# A nanobody against cyanobacterial S-adenosylmethionine decarboxylase

The target is S-adenosylmethionine decarboxylase from Cyanophyceae: MNIYQCNLSKVRSRDRIVTFLNRLCSEILDMKMYGEPLLERFGQNRPINTGYTIVQLVETSSIVAHFSELNNSVYLEIFSCKPYDPNIVSDFCCNYFEAETVEQYFLERK

The starting nanobody, numbered sequentially along its chain: DVQLQESGGGLVQAGGSLRLSCAASGSTLTDYSVGWWRQAPGKEREFVARISRKGEIYLADSVKGRFTISIDSAENTLALQMNRLKPEDTAVYYCFAIDDRAYWGQGTQVTVSS

Structure prediction before any mutation:
């Protein structure tokens, strides 16, 4: 899932990213987070790559996201063995980041 | 914040129809992505139907052709028309609204007897 034209104040804020992750897991996906997220800000020497990266384990699954501060973009991957509705996730992400467009890619695995 | 209250659940025979209603207060439903989930005893909750903020309608494959979702903007209510009901449709039905977080109603029981 690629999320474009986001509100930069949310994309570059550690606290707003943690809030996003908590709401995504608990309110949208109904998936229990396992442990603390790995969350680091990278790319100090290359502005195109500047932003946070998160990796969060959830029971049976993982969530990975990259936050591009230069592009006001979020690149989100949800790898889940539990079913979820990608359209609801897209609506939530679009609303949370106040984004104008979302590109969604969904692959069902059996 | 939006508060959601479901109504219209009950007992119906297989092949019958029910219309669920979700009254919203505190905010306007058209500002949200709105819809219905259901949960049968001992099962995970299941997506049923949704209307996006742009008015696009999404239905689960299991209910396509049988269920219709709509918003009454004047009454600020969300409706789910359920036709040709099957015992498998037995569940508690929850209204939801989603913006930068999710809001839920308390649920209404739908029971379909064979």
């Amino acid at each position: 899932m690629n999320i474009y034209q986001c509100n930069l104040s949310k994309v570059r804020s550690r606290d707003r990213i943690v809030t996003f992750l908590n709401r995504l897991c608990s309110e949208i996906l109904d998936m229990k987070m396992y442990g603390e997220p790995l969350l680091e800000r990278f790319g100090q020497n290359r502005p195109i790559n500047t932003g946070y990266t998160i990796v969060q384990l959830v029971e049976t699954s993982s969530i990975v996201a990259h936050f591009s501060e230069l592009n006001n973009s979020v690149y989100l991957e949800i790898f889940s063995c539990k079913p979820y509705d990608p359209n609801i996730v897209s609506d939530f992400c679009c609303n949370y980041f106040e984004a104008e467009t979302v590109e969604q890619y969904f692959l069902e695995r059996k | 914040d939006v508060q959601l209250q479901e109504s219209g659940g009950g007992l119906v025979q297989a092949g019958g129809s029910l219309r669920l209603s979700c009254a919203a207060s505190g905010s306007t439903l058209t500002d949200y992505s709105v819809g219905w989930w259901r949960q049968a005893p001992g099962k995970e909750r299941e997506f049923v139907a949704r209307i996006s903020r742009k008015g696009e309608i999404y239905l689960a494959d299991s209910v396509k052709g049988r269920f219709t979702i709509s918003i009454d903007s004047a009454e600020n209510t969300l409706a789910l028309q359920m036709n040709r009901l099957k015992p498998e449709d037995t569940a508690v039905y929850y209204c939801f609204a989603i913006d930068d977080r999710a809001y839920w109603g308390q649920g209404t029981q739908v029971t379909v007897s064979s």

All structures and outcomes here are computed predictions, and none comes from an experiment.

## The CDR2 and CDR3 loops

What does Y58->A do to the nanobody's CDR2, where the tyrosine only grazes the target's N87? Computed binding rises sharply, and the variant becomes the current lead. Alanine still brushes N87, and the nanobody's framework E44 now rests against the target's K82. The ring was making little contact, so removing it may let the nanobody settle more comfortably.

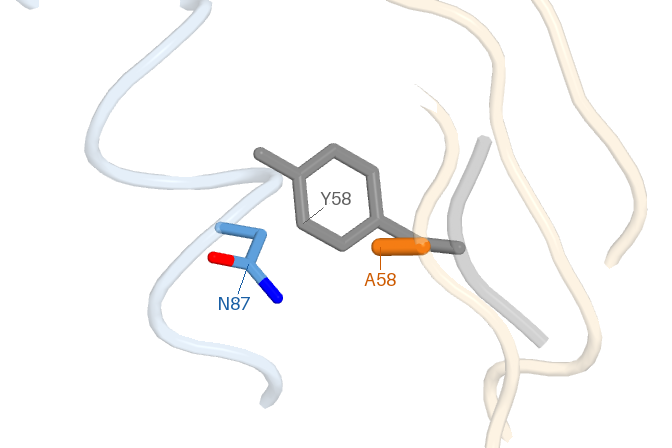
Y58->A beside the target's N87, with the old side chain in gray, the new one in orange and target residues in blue. Each close-up shows one of several predicted models, with close polar atoms joined by dashes; the description keeps to bonds found in a majority of the models.

How does CDR3 respond to D99->L + D100->Y + R101->E? D99 lightly touches the target's F92 and N95. D100 forms a salt bridge and a backbone hydrogen bond with the target's R23 and leans on Y96, while R101 lies against R23 and pairs with E27. The variant is a much poorer predicted binder, with no reliable placement on the target. Both charge pairs are removed, and a glutamate at 101 could repel E27, though the individual effects can't be separated.

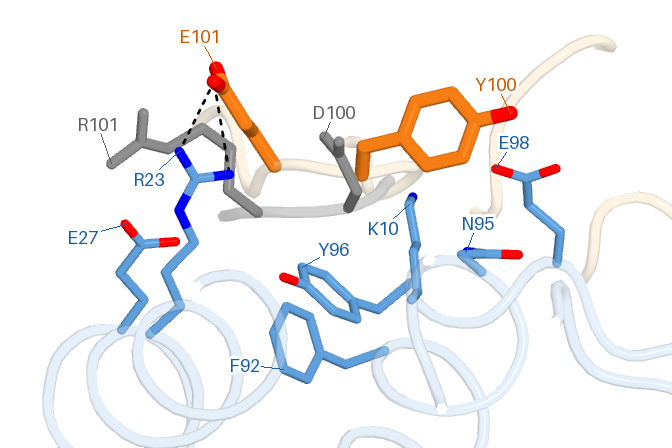
D100->Y and R101->E near the target's R23, E27 and Y96.

What about S52->Q + I98->P + R101->Y? S52 in CDR2 skims the target's D91, and R101 pairs with E27. I98 nestles against the target's I28, I88 and F92, its backbone hydrogen bonded to N95. Computed binding falls steeply, and no dependable complex emerges. Proline may distort the loop over this hydrophobic patch, and tyrosine cannot replace arginine's charge.

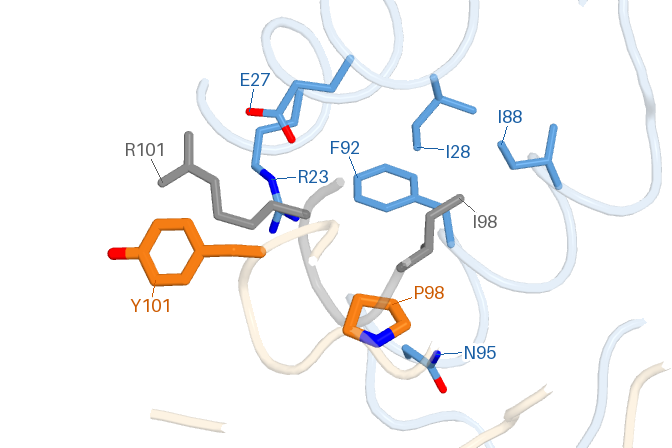
I98->P and R101->Y with the target's E27, I28, I88 and F92.

## Around the target's D91 and N95

What happens with S33->T in CDR1, where the serine sits against the target's D91 and hydrogen bonds to it? Predicted binding stays about level, and the lead is unchanged. Threonine keeps both interactions, probably because it keeps the hydroxyl. Elsewhere, gains and losses seem to cancel: the nanobody's W104 reaches the target's E27, for example, while its R50 loses a salt bridge to D91.

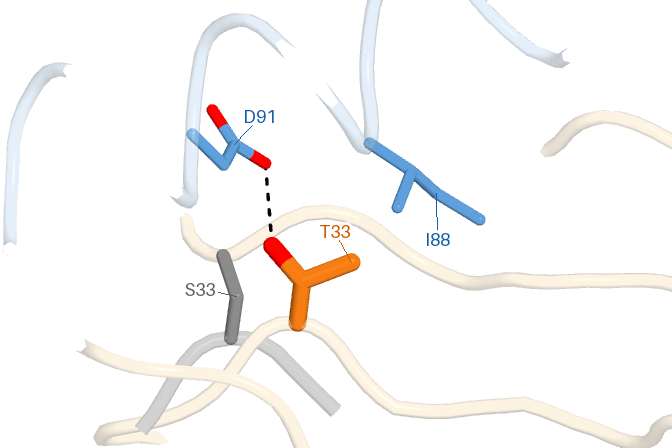
S33->T next to the target's I88 and D91.

The next round brings R50->Y + R53->T + A102->Y, so how does the design fare? In CDR2, R50 pairs with the target's D91 and R53 just reaches N95. In CDR3, A102 lies against the target's E27 and bonds to it through the backbone. This is a far poorer predicted binder, without a credible bound position. Losing the charge at 50 or crowding 102 with a ring could each contribute.

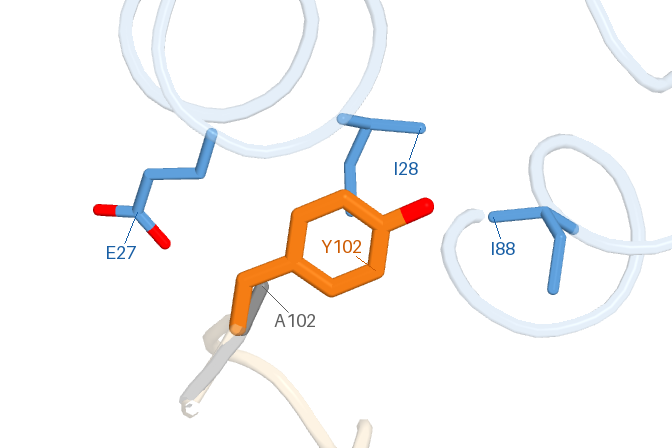
A102->Y, laid onto the earlier design's pose, near the target's E27, I28 and I88.

What comes of D99->Q + D100->F, which replaces one aspartate that skims the target's F92 and N95 and another that pairs with R23? Computed binding goes down a long way, and the placement becomes uncertain. Phenylalanine could in principle stack with the target's Y96, but it offers R23 no negative charge. That seems the likelier cause, since D99 makes so little contact.

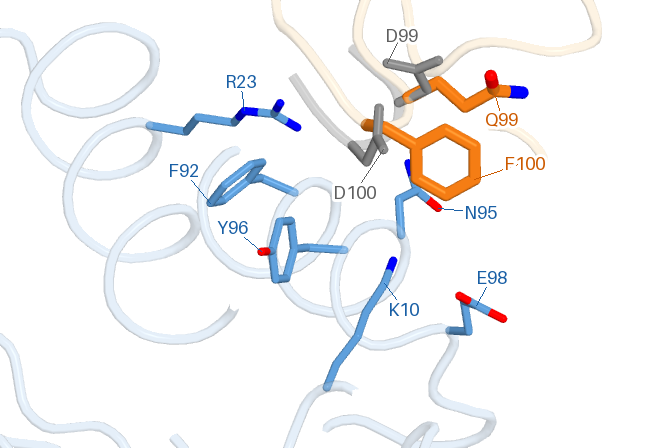
D99->Q and D100->F, overlaid on the earlier pose, with the target's R23, N95 and Y96.

Where does S33->N + R53->E + D100->E take the design? The old residues hydrogen bond to the target's D91, brush N95 and pair with R23, respectively. The result is a much poorer predicted binder that finds no convincing position. Position 100 keeps its charge, so aspartate's shorter reach may matter. Alternatively, the trouble may lie with asparagine at 33 or the reversed charge at 53.

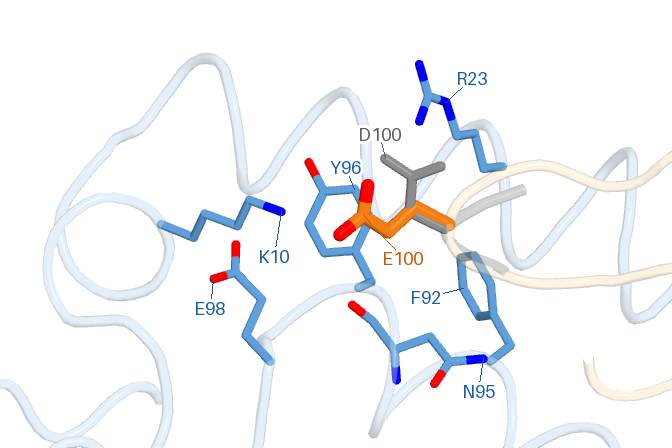
D100->E, placed on the earlier pose, near the target's R23 and Y96.

## CDR3 along the target's helices

What does A102->H do by itself, where alanine lies against the target's E27 and makes a backbone hydrogen bond to it? Computed binding drops heavily, and the complex can no longer be modelled with confidence. Here a single mutation is responsible. A rigid, polar ring may fit badly beside the target's E27 and the hydrophobic I28 and I88.

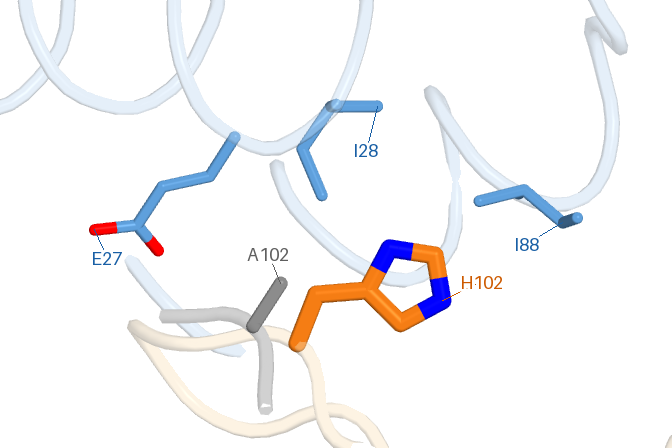
A102->H beside the target's E27, I28 and I88.

How about R53->H + D99->E + D100->L? R53 and D99 are both in slight contact with the target's N95, while D100 engages R23 and Y96. Predicted binding is far weaker, with no trustworthy arrangement of the two proteins. Leucine is roughly the shape of aspartate but cannot form a salt bridge, and the glutamate next door evidently fails to compensate.

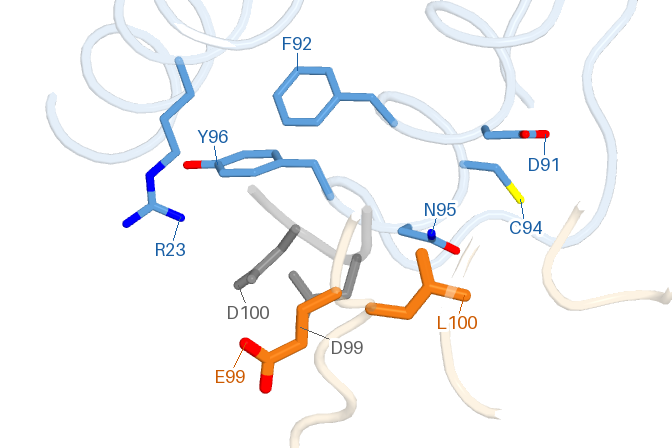
D99->E and D100->L, laid onto the earlier pose, with the target's R23, F92, N95 and Y96.

What follows from S52->P + D99->P + D100->R, given light contacts from S52 to the target's D91 and from D99 to F92 and N95, plus D100's bridge to R23? Computed binding plunges, leaving the nanobody's position unresolved. The new arginine would face the target's arginine, and the prolines may bend both loops out of shape.

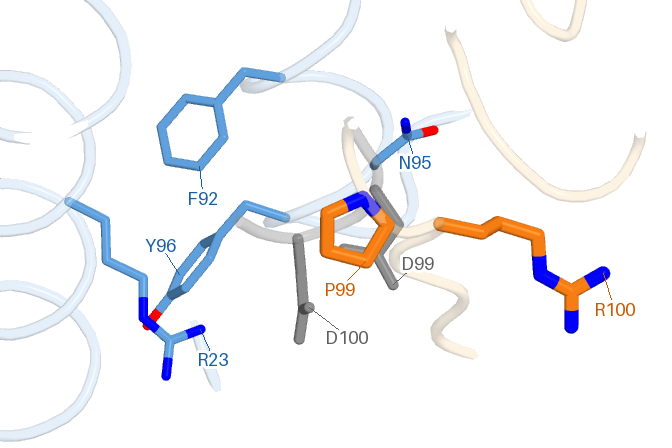
D99->P and D100->R, overlaid on the earlier pose, near the target's R23, N95 and Y96.

And what of D99->L alone, at a residue that only skims the target's F92 and N95? Computed binding hardly moves, so the Y58->A design remains the current lead. Leucine sits more firmly on N95, while the nanobody's A102 loses its packing against the target's E27. The charge at 99 looks dispensable, which points to D100->Y, R101->E or both as the problem in the second round.

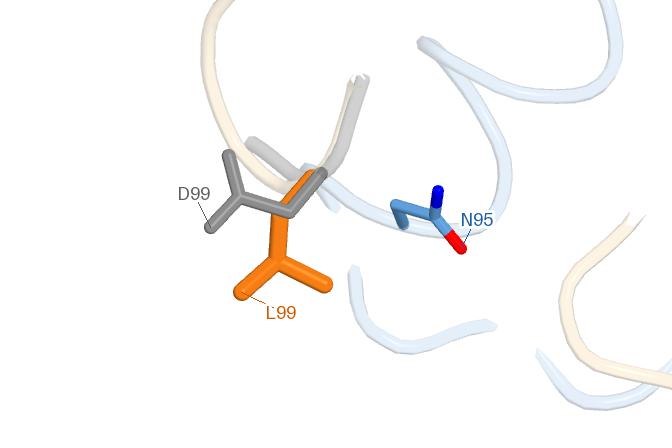
D99->L next to the target's N95.

## The edges near N87, N95 and E27

What does A58->S + D99->N do, when A58 just brushes the target's N87 and D99 does the same to F92 and N95? The pair gives a better predicted binder, and both mutations carry forward. Serine lightly touches the target's D85 as well as N87, and asparagine keeps the same faint contacts as aspartate. The nanobody's I98 actually loses its backbone bond to N95. These contacts don't explain the gain, and neither mutation can be credited alone.

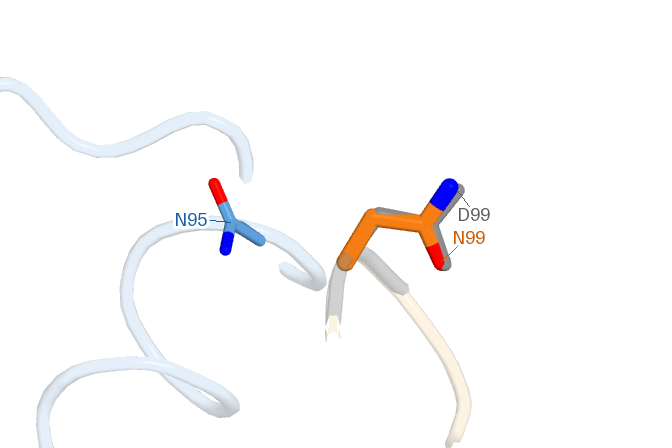
D99->N beside the target's N95.

How does the new lead take S52->N + N99->L + A102->L? S52 grazes the target's D91, N99 grazes F92 and N95, and A102 sits against E27. Computed binding goes up, and this variant takes over as the current lead. N52 still only skims D91, L99 extends a light touch to the target's Y96, and L102 keeps both the packing and the backbone bond with E27.

The neighbours shift too. The nanobody's S33 moves its hydrogen bond from the target's D91 to N95, its R53 settles onto N95, and its K54 bonds to the backbone of the target's E100. Meanwhile, framework E44 and R45 lose contacts with the target's K82 and D30. The gain belongs to the trio, but position 102 clearly accepts something larger than alanine, so histidine's problem may be shape or polarity.

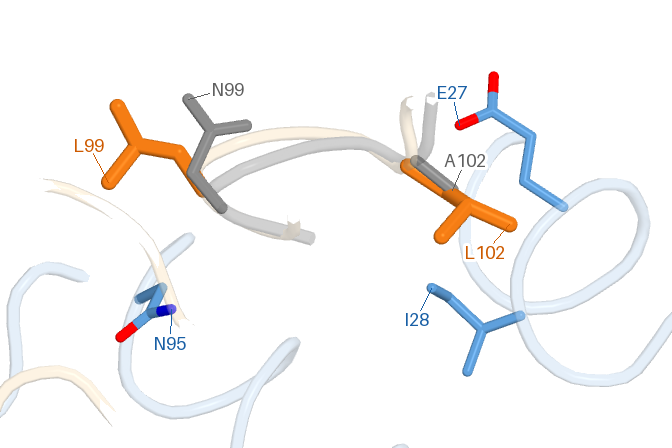
N99->L and A102->L with the target's E27, I28 and N95.

What difference does S58->T make, where serine is in faint contact with the target's N87? Predicted binding is essentially unchanged, and the lead keeps its serine. Threonine touches N87 just as lightly, suggesting that an extra methyl group fits here but adds little.

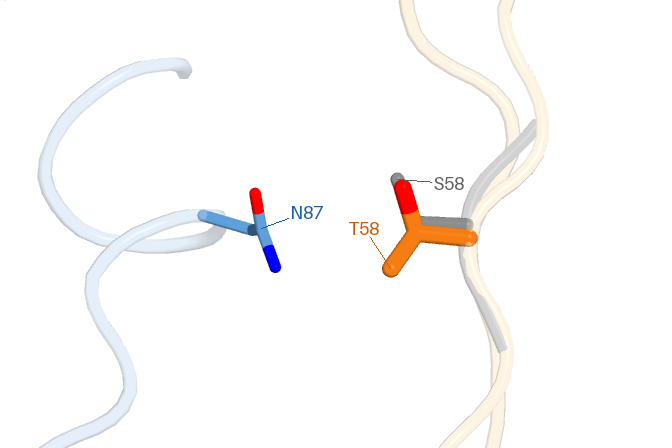
S58->T beside the target's N87.

## The face toward R23 and Y96

What is the effect of R53->L + K54->N + D100->M? R53 rests on the target's N95, K54 bonds to the backbone of the target's E100, and the nanobody's D100 engages R23 and Y96. This variant is a far poorer predicted binder, with no clear binding position. Methionine cannot pair with R23, and the shorter CDR2 side chains may fall short of their partners.

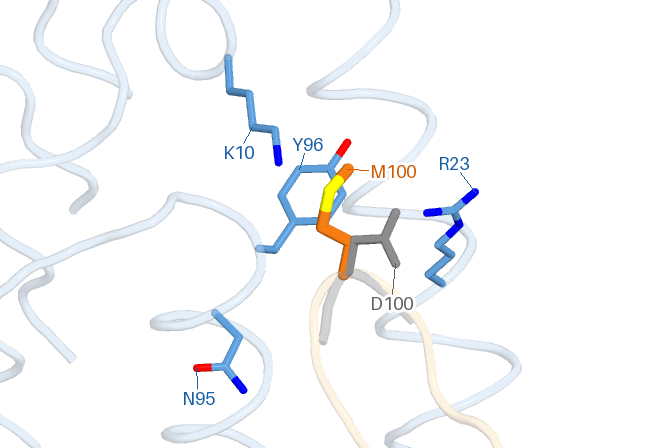
D100->M, laid onto the earlier pose, near the target's R23, N95 and Y96.

What happens under L99->D + D100->G + R101->S? L99 skims the target's F92, N95 and Y96, while D100 and R101 form salt bridges with R23 and E27. Computed binding declines sharply, and no reliable complex is found. Aspartate at 99 was workable in earlier leads, so suspicion falls on the two small replacements, which give up both charge pairing and packing.

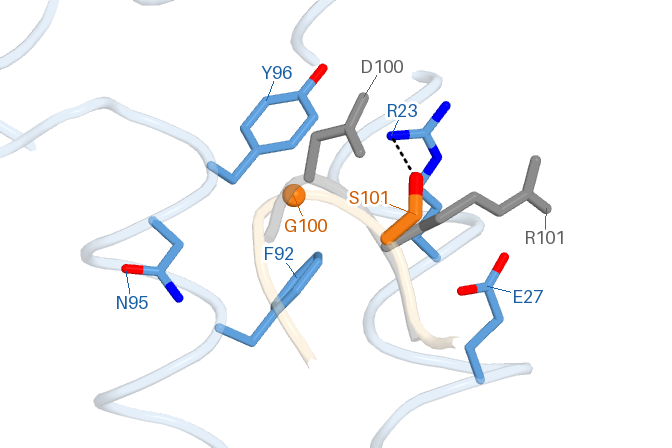
D100->G and R101->S with the target's R23, E27 and Y96.

How does S58->I + L99->H + R101->N compare with the lead? S58 brushes the target's N87, L99 brushes F92, N95 and Y96, and R101 lies across R23 and E27. It comes out a much poorer predicted binder, its placement in doubt. D100 is retained this time, so it cannot hold the interface through these changes. Losing the bridge to E27 is a plausible cause, though added bulk at 58 or a ring at 99 could contribute.

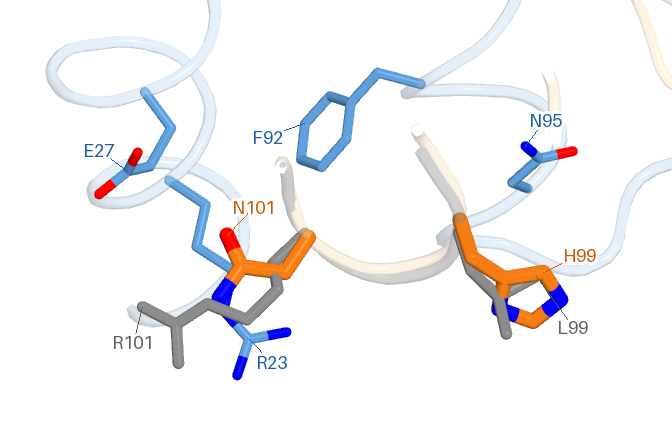
L99->H and R101->N near the target's R23, E27, F92 and N95.

What does F96->I + L99->Q + D100->H bring? The nanobody's F96 presses on the target's I88, L99 skims F92, N95 and Y96, and D100 engages R23 and Y96. Computed binding goes down substantially, although the complex can still be modelled. I96 scarcely reaches I88, and Q99 keeps the light contacts. H100 retains the backbone bond to R23 but loses the salt bridge and the packing on the target's Y96. The losses at 96 and 100 probably outweigh a new hydrogen bond from the nanobody's R53 to N95.

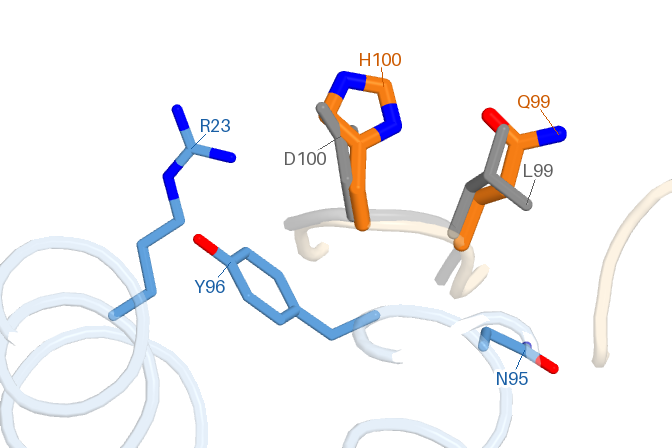
L99->Q and D100->H with the target's R23, N95 and Y96.

## What this target wants

The best design is the lead from round 13, which differs from the start by S52->N + Y58->S + D99->L + A102->L. It is a far better predicted binder, with a confidently modelled interface.

Its sequence is: DVQLQESGGGLVQAGGSLRLSCAASGSTLTDYSVGWWRQAPGKEREFVARINRKGEISLADSVKGRFTISIDSAENTLALQMNRLKPEDTAVYYCFAILDRLYWGQGTQVTVSS

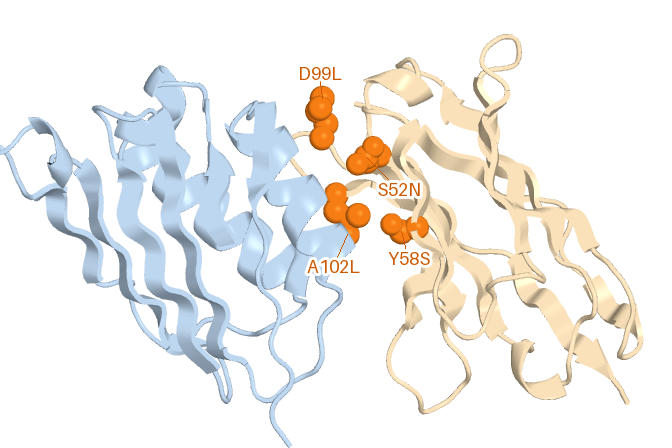
The final complex, with the target in pale blue, the nanobody in pale orange and side chains that differ from the start as orange spheres.

The predictions favor a CDR3 that complements the target's charges, with D100 facing R23 and R101 facing E27. Every variant that changes either is a much poorer predicted binder, though neither is ever mutated alone. In the model, the nanobody's F47, F96 and I98 cover the hydrophobic patch around the target's I88 and F92. Its R50 pairs with the target's D91, while S33, R53 and K54 contact N95 and the backbone of the target's E100.

At the edges, the predictions favor a small residue at 58, such as alanine, serine or threonine, and an aliphatic one at 102, either alanine or leucine. Position 99 accepts aspartate, asparagine or leucine, and position 33 accepts serine or threonine. They argue most directly against tyrosine at 58 and histidine at 102. More tentatively, they also argue against prolines in the contact loops and against giving up either CDR3 salt bridge.